# A nanobody interface on the helices of an HPt domain-containing protein

The starting design was a nanobody (VHH) modelled with all three of its CDR loops against a helical face of the target, an HPt domain-containing protein from Maricaulaceae.

Target sequence: MLDDNRTGADTALLDGAHLHRYTGGDIALEVELYGLLRGQIISTLDALARAGNDAVLWQRLIHTLKGAARGVGAMALGEVCAAQENQPGDPAAITAIRAVAGQTLEAIDTELERRAA

Starting nanobody: DVQLVESGGGLVQPGGSLRLSCAASGFTFSFYFMGWFRQAPGKEREFIGAISPIINTTYYAISERGRFTISRDNSKNTLYLQMNSLRPEDTAVYYCAATTATVYDIYRPSKYEYWGQGTLVTVSS

A model of the two together, with the target as the first chain:
Amino acid sequence: MLDDNRTGADTALLDGAHLHRYTGGDIALEVELYGLLRGQIISTLDALARAGNDAVLWQRLIHTLKGAARGVGAMALGEVCAAQENQPGDPAAITAIRAVAGQTLEAIDTELERRAA
Amino acid sequence: DVQLVESGGGLVQPGGSLRLSCAASGFTFSFYFMGWFRQAPGKEREFIGAISPIINTTYYAISERGRFTISRDNSKNTLYLQMNSLRPEDTAVYYCAATTATVYDIYRPSKYEYWGQGTLVTVSS
Repeated sequence: MLDDNRTGADTALLDGAHLHRYTGGDIALEVELYGLLRGQIISTLDALARAGNDAVLWQRLIHTLKGAARGVGAMALGEVCAAQENQPGDPAAITAIRAVAGQTLEAIDTELERRAA
Repeated sequence: DVQLVESGGGLVQPGGSLRLSCAASGFTFSFYFMGWFRQAPGKEREFIGAISPIINTTYYAISERGRFTISRDNSKNTLYLQMNSLRPEDTAVYYCAATTATVYDIYRPSKYEYWGQGTLVTVSS
């Protein structure tokens, strides 16, 4: 019998502790990195919509977003990117990525709007 | 191709009301902060307010006195501006705009990558 260790459930969309360690506690840098990820999520989703079944472009776009997401602490987005990396043009893959991306964007906006309040 | 098209402008008497619409296409509307700006003759473009994409939090310029209400309908890709108690100094061309920037930059026109062509609002007897 195993305990269901769901450590990081709140952090699956946005792991603030990860980013805080990465920046050494530099709050201004955290804000900048969240903003860069936000823009990259949107631009990548737009590019994926145009990529069709071009496997090379698809994999490059997803690999880049996966790395950016994991670097900032958006682990759920990194996971869906990894899962869909070899599914160029698949409508189900696009739908899966867009769903987690929307949740991730909401988490970013919630955090930044909380800080700005 | 991205388009933002404002509508609903026109001539209105002081004290009147007007509802502007902004129809968006060519981008994922629900991911963008959407803003309203205006520009009176001879003046710089002025921030009116913005609305966050998913959360729908509204932000208004300090000079706004609670007369304007921003809303959005993501299912129709449409942004709205309800203006009440209009005054002659509200006469301007009104613009909608879209940005991928964060809440820290929504008041800055230079951070908006997409703009409508504007709709003229004239408040006059």

Residues are numbered sequentially along each chain, not by an antibody scheme. In the binder's CDR1, F31 lay against target I42, L45, G102 and L105 and made a backbone hydrogen bond to target R38. Beside it, Y32 rested on target I42, and T28 hydrogen-bonded to target R98. CDR2 followed a largely acidic stretch of helix, with I54 on target G102, L105 and E106, I55 on target D109 and T110, and both T57 and Y59 hydrogen-bonded to target E113. In CDR3, T100 met target R38 and I42, while T102, V103 and Y104 gathered around target L112.

Each round mutated the best design so far and was compared with it. All structures and outcomes came from computation, and none was measured in an experiment.

## CDR2 and its neighbours along the acidic helix

Round 1 combined Y59L in CDR2 with V103E in CDR3, and the pair was strongly disfavored by the calculation. Binder Y59 had packed against target E113 and hydrogen-bonded to it, and V103 had lain on target L112 and E113. The variant could not be placed reliably, so its contacts were unknown. Removing a hydrogen-bond donor and adding a negative charge near a glutamate were both plausible costs, but this round could not separate them. Neither mutation was kept.

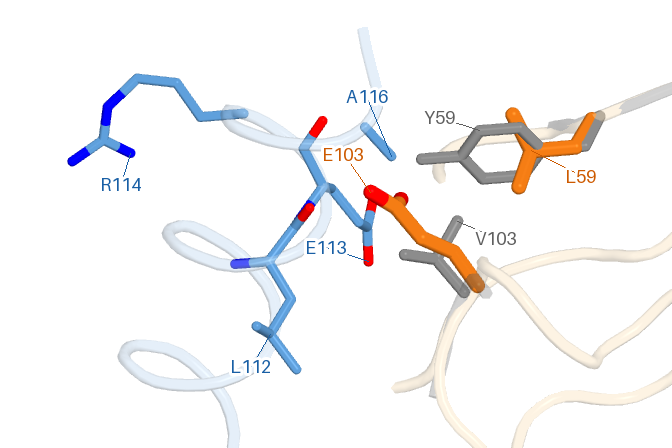
V103E and Y59L laid onto the earlier design's pose, with old side chains in gray, new ones in orange and target L112, E113, R114 and A116 in blue. These views use one predicted model apiece and draw its polar contacts as dashes; the text follows the consensus of the predictions, so the two can differ.

In round 2, I55K in CDR2 gave a predicted gain. The isoleucine had packed against target D109 and T110, whereas the lysine only grazed T110, and binder I54 lost its contact with target L105. Packing therefore did not explain the result. A positive charge may have suited the nearby target E106, D109 and E113, even without a fixed salt bridge. I55K was carried forward.

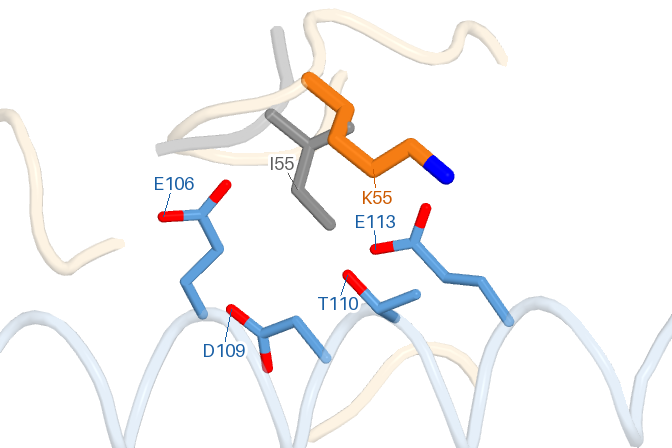
I55K beside target E106, D109, T110 and E113.

Round 3 changed the same position with K55L, which ranked worse. Leucine packed against target T110, which lysine had only brushed, and binder T28 gained a hydrogen bond to target R98. Lysine had now outranked both aliphatic residues despite touching less, suggesting that charge or polarity mattered more here than hydrophobic contact. K55 stayed.

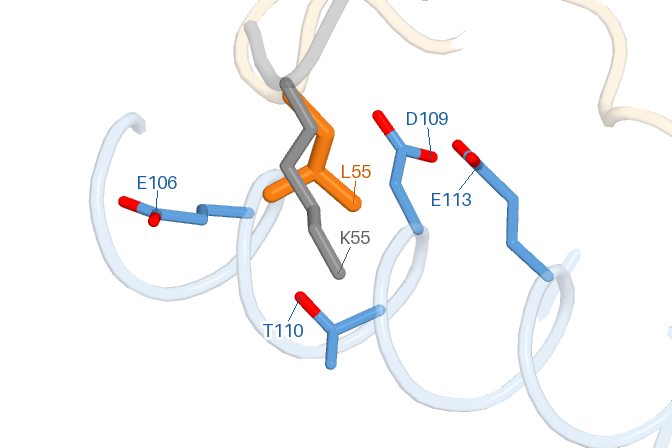
K55L with target E106, D109, T110 and E113.

P53H, also in CDR2, was computed to be highly unfavorable in round 4. The proline had made only glancing contact with target R38 and D109, while the histidine lay against target L105 and hydrogen-bonded to D109. These added contacts did not account for the loss. Proline restricts the backbone and may have held the loop in a useful shape, or histidine may have been too bulky. P53 was retained.

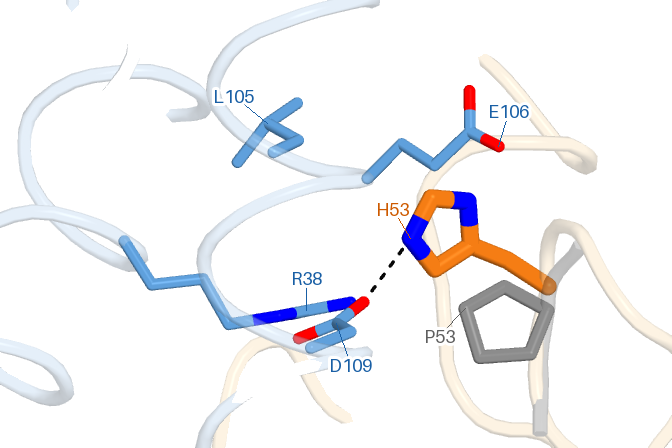
P53H among target R38, L105, E106 and D109.

## CDR3 around target L112 and R38

Round 5 introduced T102N in CDR3, a large predicted loss. Both residues packed against target L112, but the hydrogen bond from binder Y59 to target E113 disappeared. Threonine's branched, methyl-bearing side chain probably suited a leucine neighbour better than a polar amide did, and the change at Y59 hinted at a wider shift in fit. The mutation was dropped.

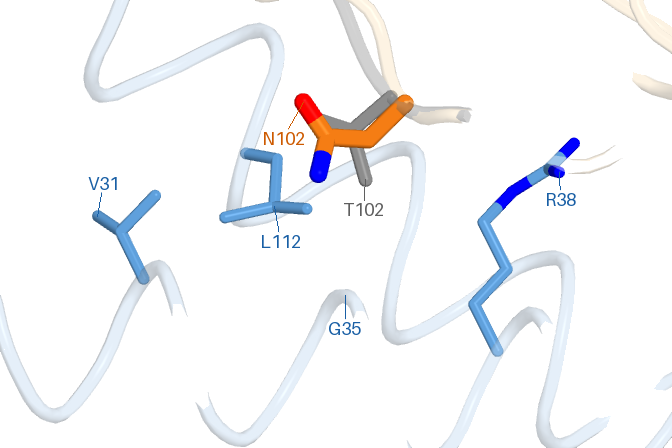
T102N near target V31, G35, R38 and L112.

In round 6, the adjacent mutation A101E was expected to hurt and was not kept. Alanine and glutamate alike only skimmed target R38, so the new carboxylate formed no salt bridge with that arginine. The contacts offered no explanation, although a longer, charged side chain may have been hard to accommodate within the loop.

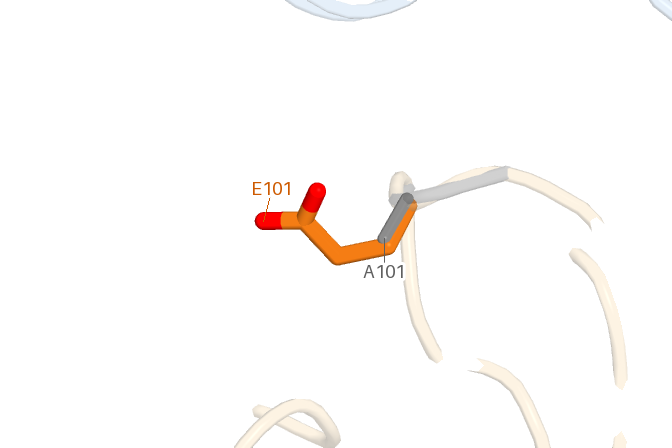
A101E, with no target residue close enough to be drawn.

Round 7 paired Y59I in CDR2 with Y104E in CDR3 and ranked far worse. Binder Y104 had covered target V31, L112 and A116, and Y59 had hydrogen-bonded to target E113. No dependable arrangement of the complex emerged for the variant. Glutamate would be a poor match for that nonpolar patch, and isoleucine lacks tyrosine's hydroxyl, so either mutation could have contributed. Both were discarded.

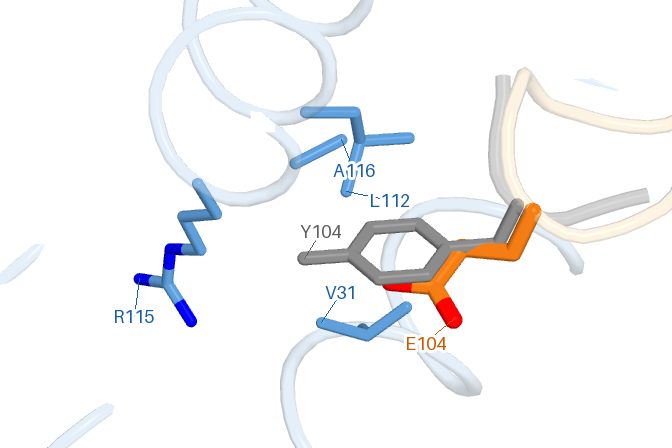
Y104E with target V31, L112, R115 and A116.

## The patches around target I42 and E113

F31M in CDR1 was disfavored by the calculation in round 8. Methionine preserved the backbone hydrogen bond to target R38 and the packing against target I42, L45 and L105, but lost the contact with G102. Glycine leaves a shallow hollow on a helix, which a flat aromatic ring probably covered better than a flexible chain. F31 remained.

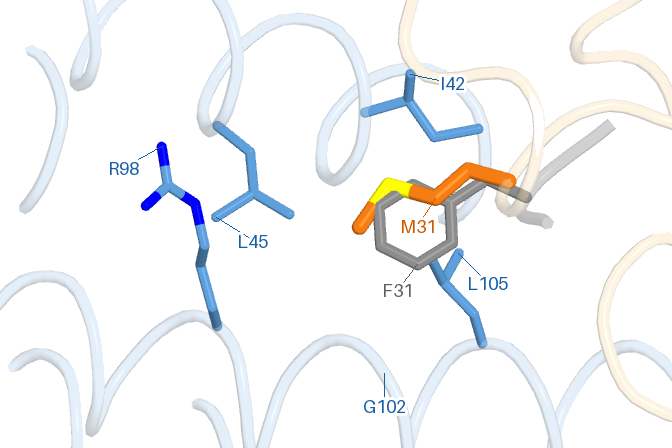
F31M among target I42, L45, R98, G102 and L105.

Round 9 made Y59L alone, and it was computed to be unfavorable. Tyrosine had both packed against target E113 and hydrogen-bonded to it, whereas the shorter leucine held no lasting contact with the target. The loss was smaller than in round 1, suggesting that V103E had added a cost there, although the backgrounds also differed at binder position 55. Y59 was kept.

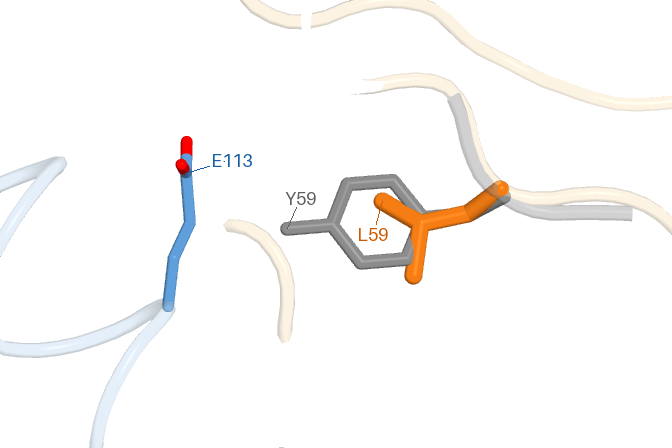
Y59L and target E113.

In round 10, T100D in CDR3 ranked worse and was set aside. The backbone hydrogen bond to target R38 and the packing against target I42 both survived, leaving the outcome unexplained by contacts. One possibility was that a carboxylate, which is costly to remove from water, sat less comfortably against isoleucine than threonine had.

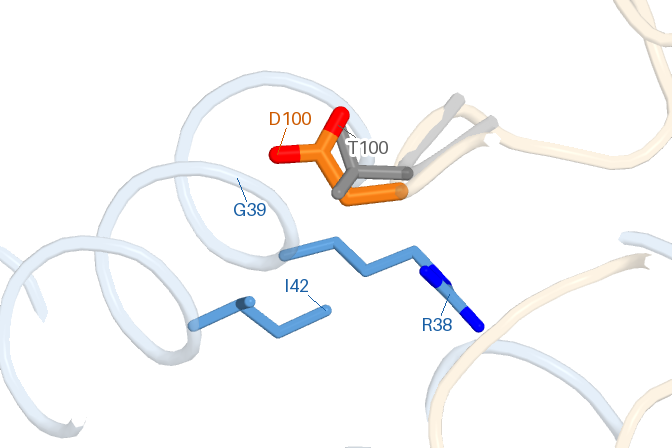
T100D beside target R38, G39 and I42.

Round 11 joined F31Q in CDR1 to Y59K in CDR2, for a predicted loss. Glutamine kept the backbone hydrogen bond to target R38 and still met target I42 and L105, but no longer L45 or G102. Lysine gave up tyrosine's contacts with target E113, despite its complementary charge, and only grazed target A116. Both positions lost contact, so the cost could not be assigned to either. Neither mutation was carried forward.

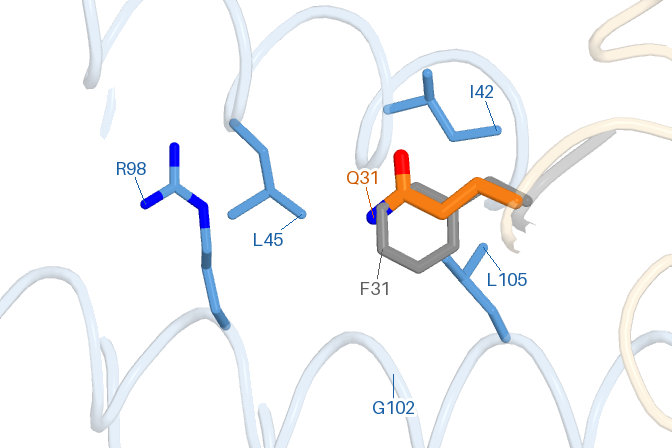
F31Q with target I42, L45, R98, G102 and L105.

## CDR3 at the margin of the interface

A101L was expected to hurt in round 12. Where alanine had only brushed target R38, leucine made a backbone hydrogen bond to it, a change that did not explain the loss. With glutamate and leucine both disfavored, size seemed a likelier problem at this position than charge. Alanine stayed.

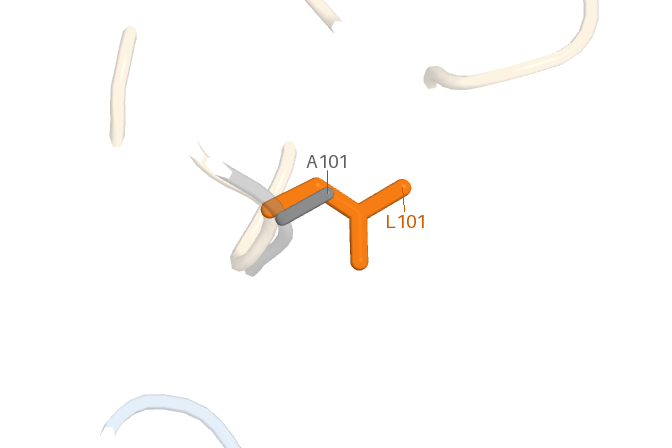
A101L, with no target residue near enough to appear.

Round 13 made E113N in the binder's CDR3, a residue distinct from target E113, and was favored by the calculation. Neither the glutamate nor the asparagine held a persistent contact with the target. Binder T28 gained a hydrogen bond to target R98, but the same bond had accompanied a loss in round 3. The benefit may have been indirect, through loop shape or through less negative charge near an acidic surface. E113N joined I55K in the best design so far.

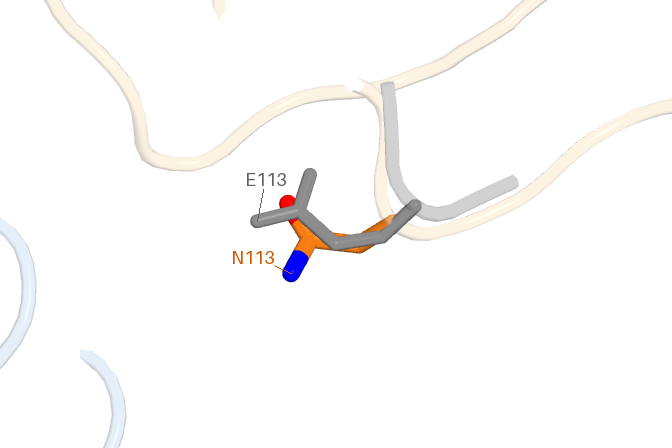
Binder mutation E113N, with no target residue close enough to be shown.

## CDR1 and CDR2 from target L105 to E113

Round 14 combined F33Y in CDR1 with I54F in CDR2 and was computed to be favorable. Binder F33 had packed against target R38 and D109; tyrosine kept those contacts and also reached target E113, with which it formed a hydrogen bond. Binder I54 had by then rested only on target E106, whereas phenylalanine spread across L105, E106 and D109. Meanwhile, binder Y59 lost its packing and hydrogen bond with target E113, as though Y33 had taken over that role. The added hydroxyl and the broader ring were both plausible benefits, but neither was tested alone. Both were carried forward.

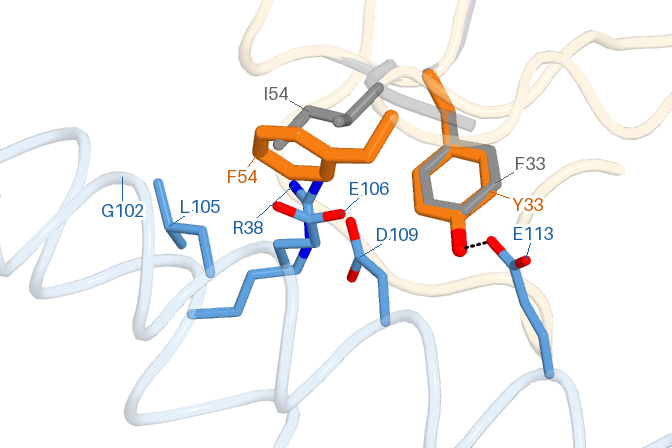
F33Y and I54F with target R38, G102, L105, E106, D109 and E113.

In round 15, Y59K in CDR2 left the ranking essentially unchanged and was not adopted. The tyrosine now only skimmed target E113, and lysine made no stable contact with the target. Set against round 9, this suggested that position 59 mattered less once binder Y33 engaged the glutamate, although the two rounds used different replacements.

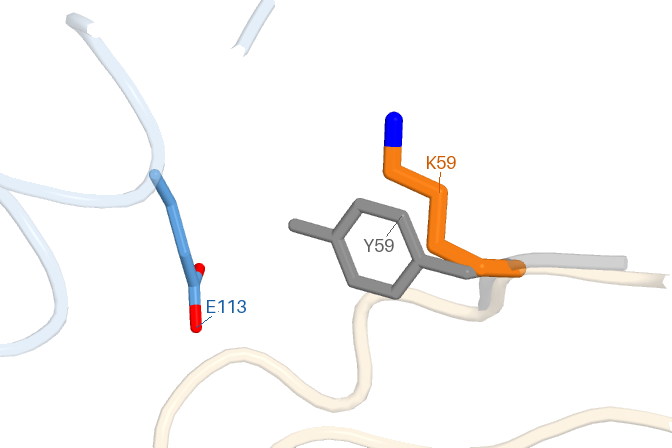
Y59K and target E113.

## What the predictions favor on this surface

The best design overall came from round 14. It carried F33Y, I54F, I55K and E113N, ranked far better than the start, and had a confidently predicted interface.

Final nanobody: DVQLVESGGGLVQPGGSLRLSCAASGFTFSFYYMGWFRQAPGKEREFIGAISPFKNTTYYAISERGRFTISRDNSKNTLYLQMNSLRPEDTAVYYCAATTATVYDIYRPSKYNYWGQGTLVTVSS

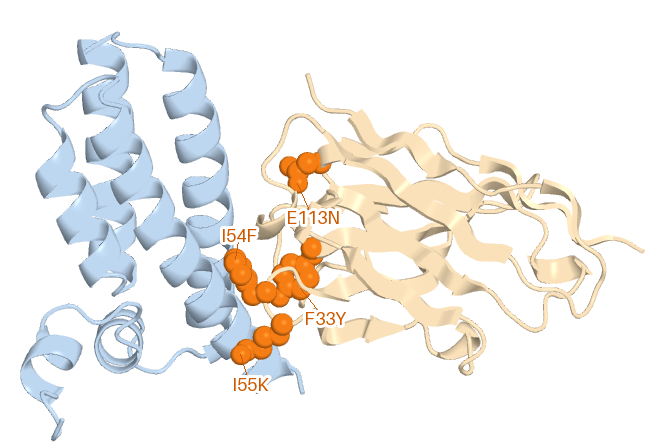
The whole final complex, with the target in pale blue, the binder in pale orange and the side chains that differ from the start as orange spheres.

The predictions favored a binder that covered the target's nonpolar patches with closely fitting side chains. At binder position 31, phenylalanine against target I42, G102 and L105 was preferred to methionine, with binder Y32 and T100 also resting on target I42. Around target L112, the favored set was binder T102, V103 and Y104, although the latter two were changed only in pairs with position 59. The backbones of binder residues 31, 100 and 101 hydrogen-bonded to target R38.

Along the acidic helix, the calculation favored lysine over an aliphatic residue at binder position 55, and tyrosine at 33 together with phenylalanine at 54. Target E113 appeared to be best served by a tyrosine hydrogen bond, from either position 59 or 33. Away from direct contact, asparagine was preferred to glutamate at binder position 113.

The predictions argued against acidic residues at binder positions 100 and 101, and probably at 103 and 104. They also disfavored enlarging A101, placing an amide at 102 and exchanging P53 for histidine. Extra contacts alone were a poor guide to predicted binding, since several variants gained them and still ranked worse.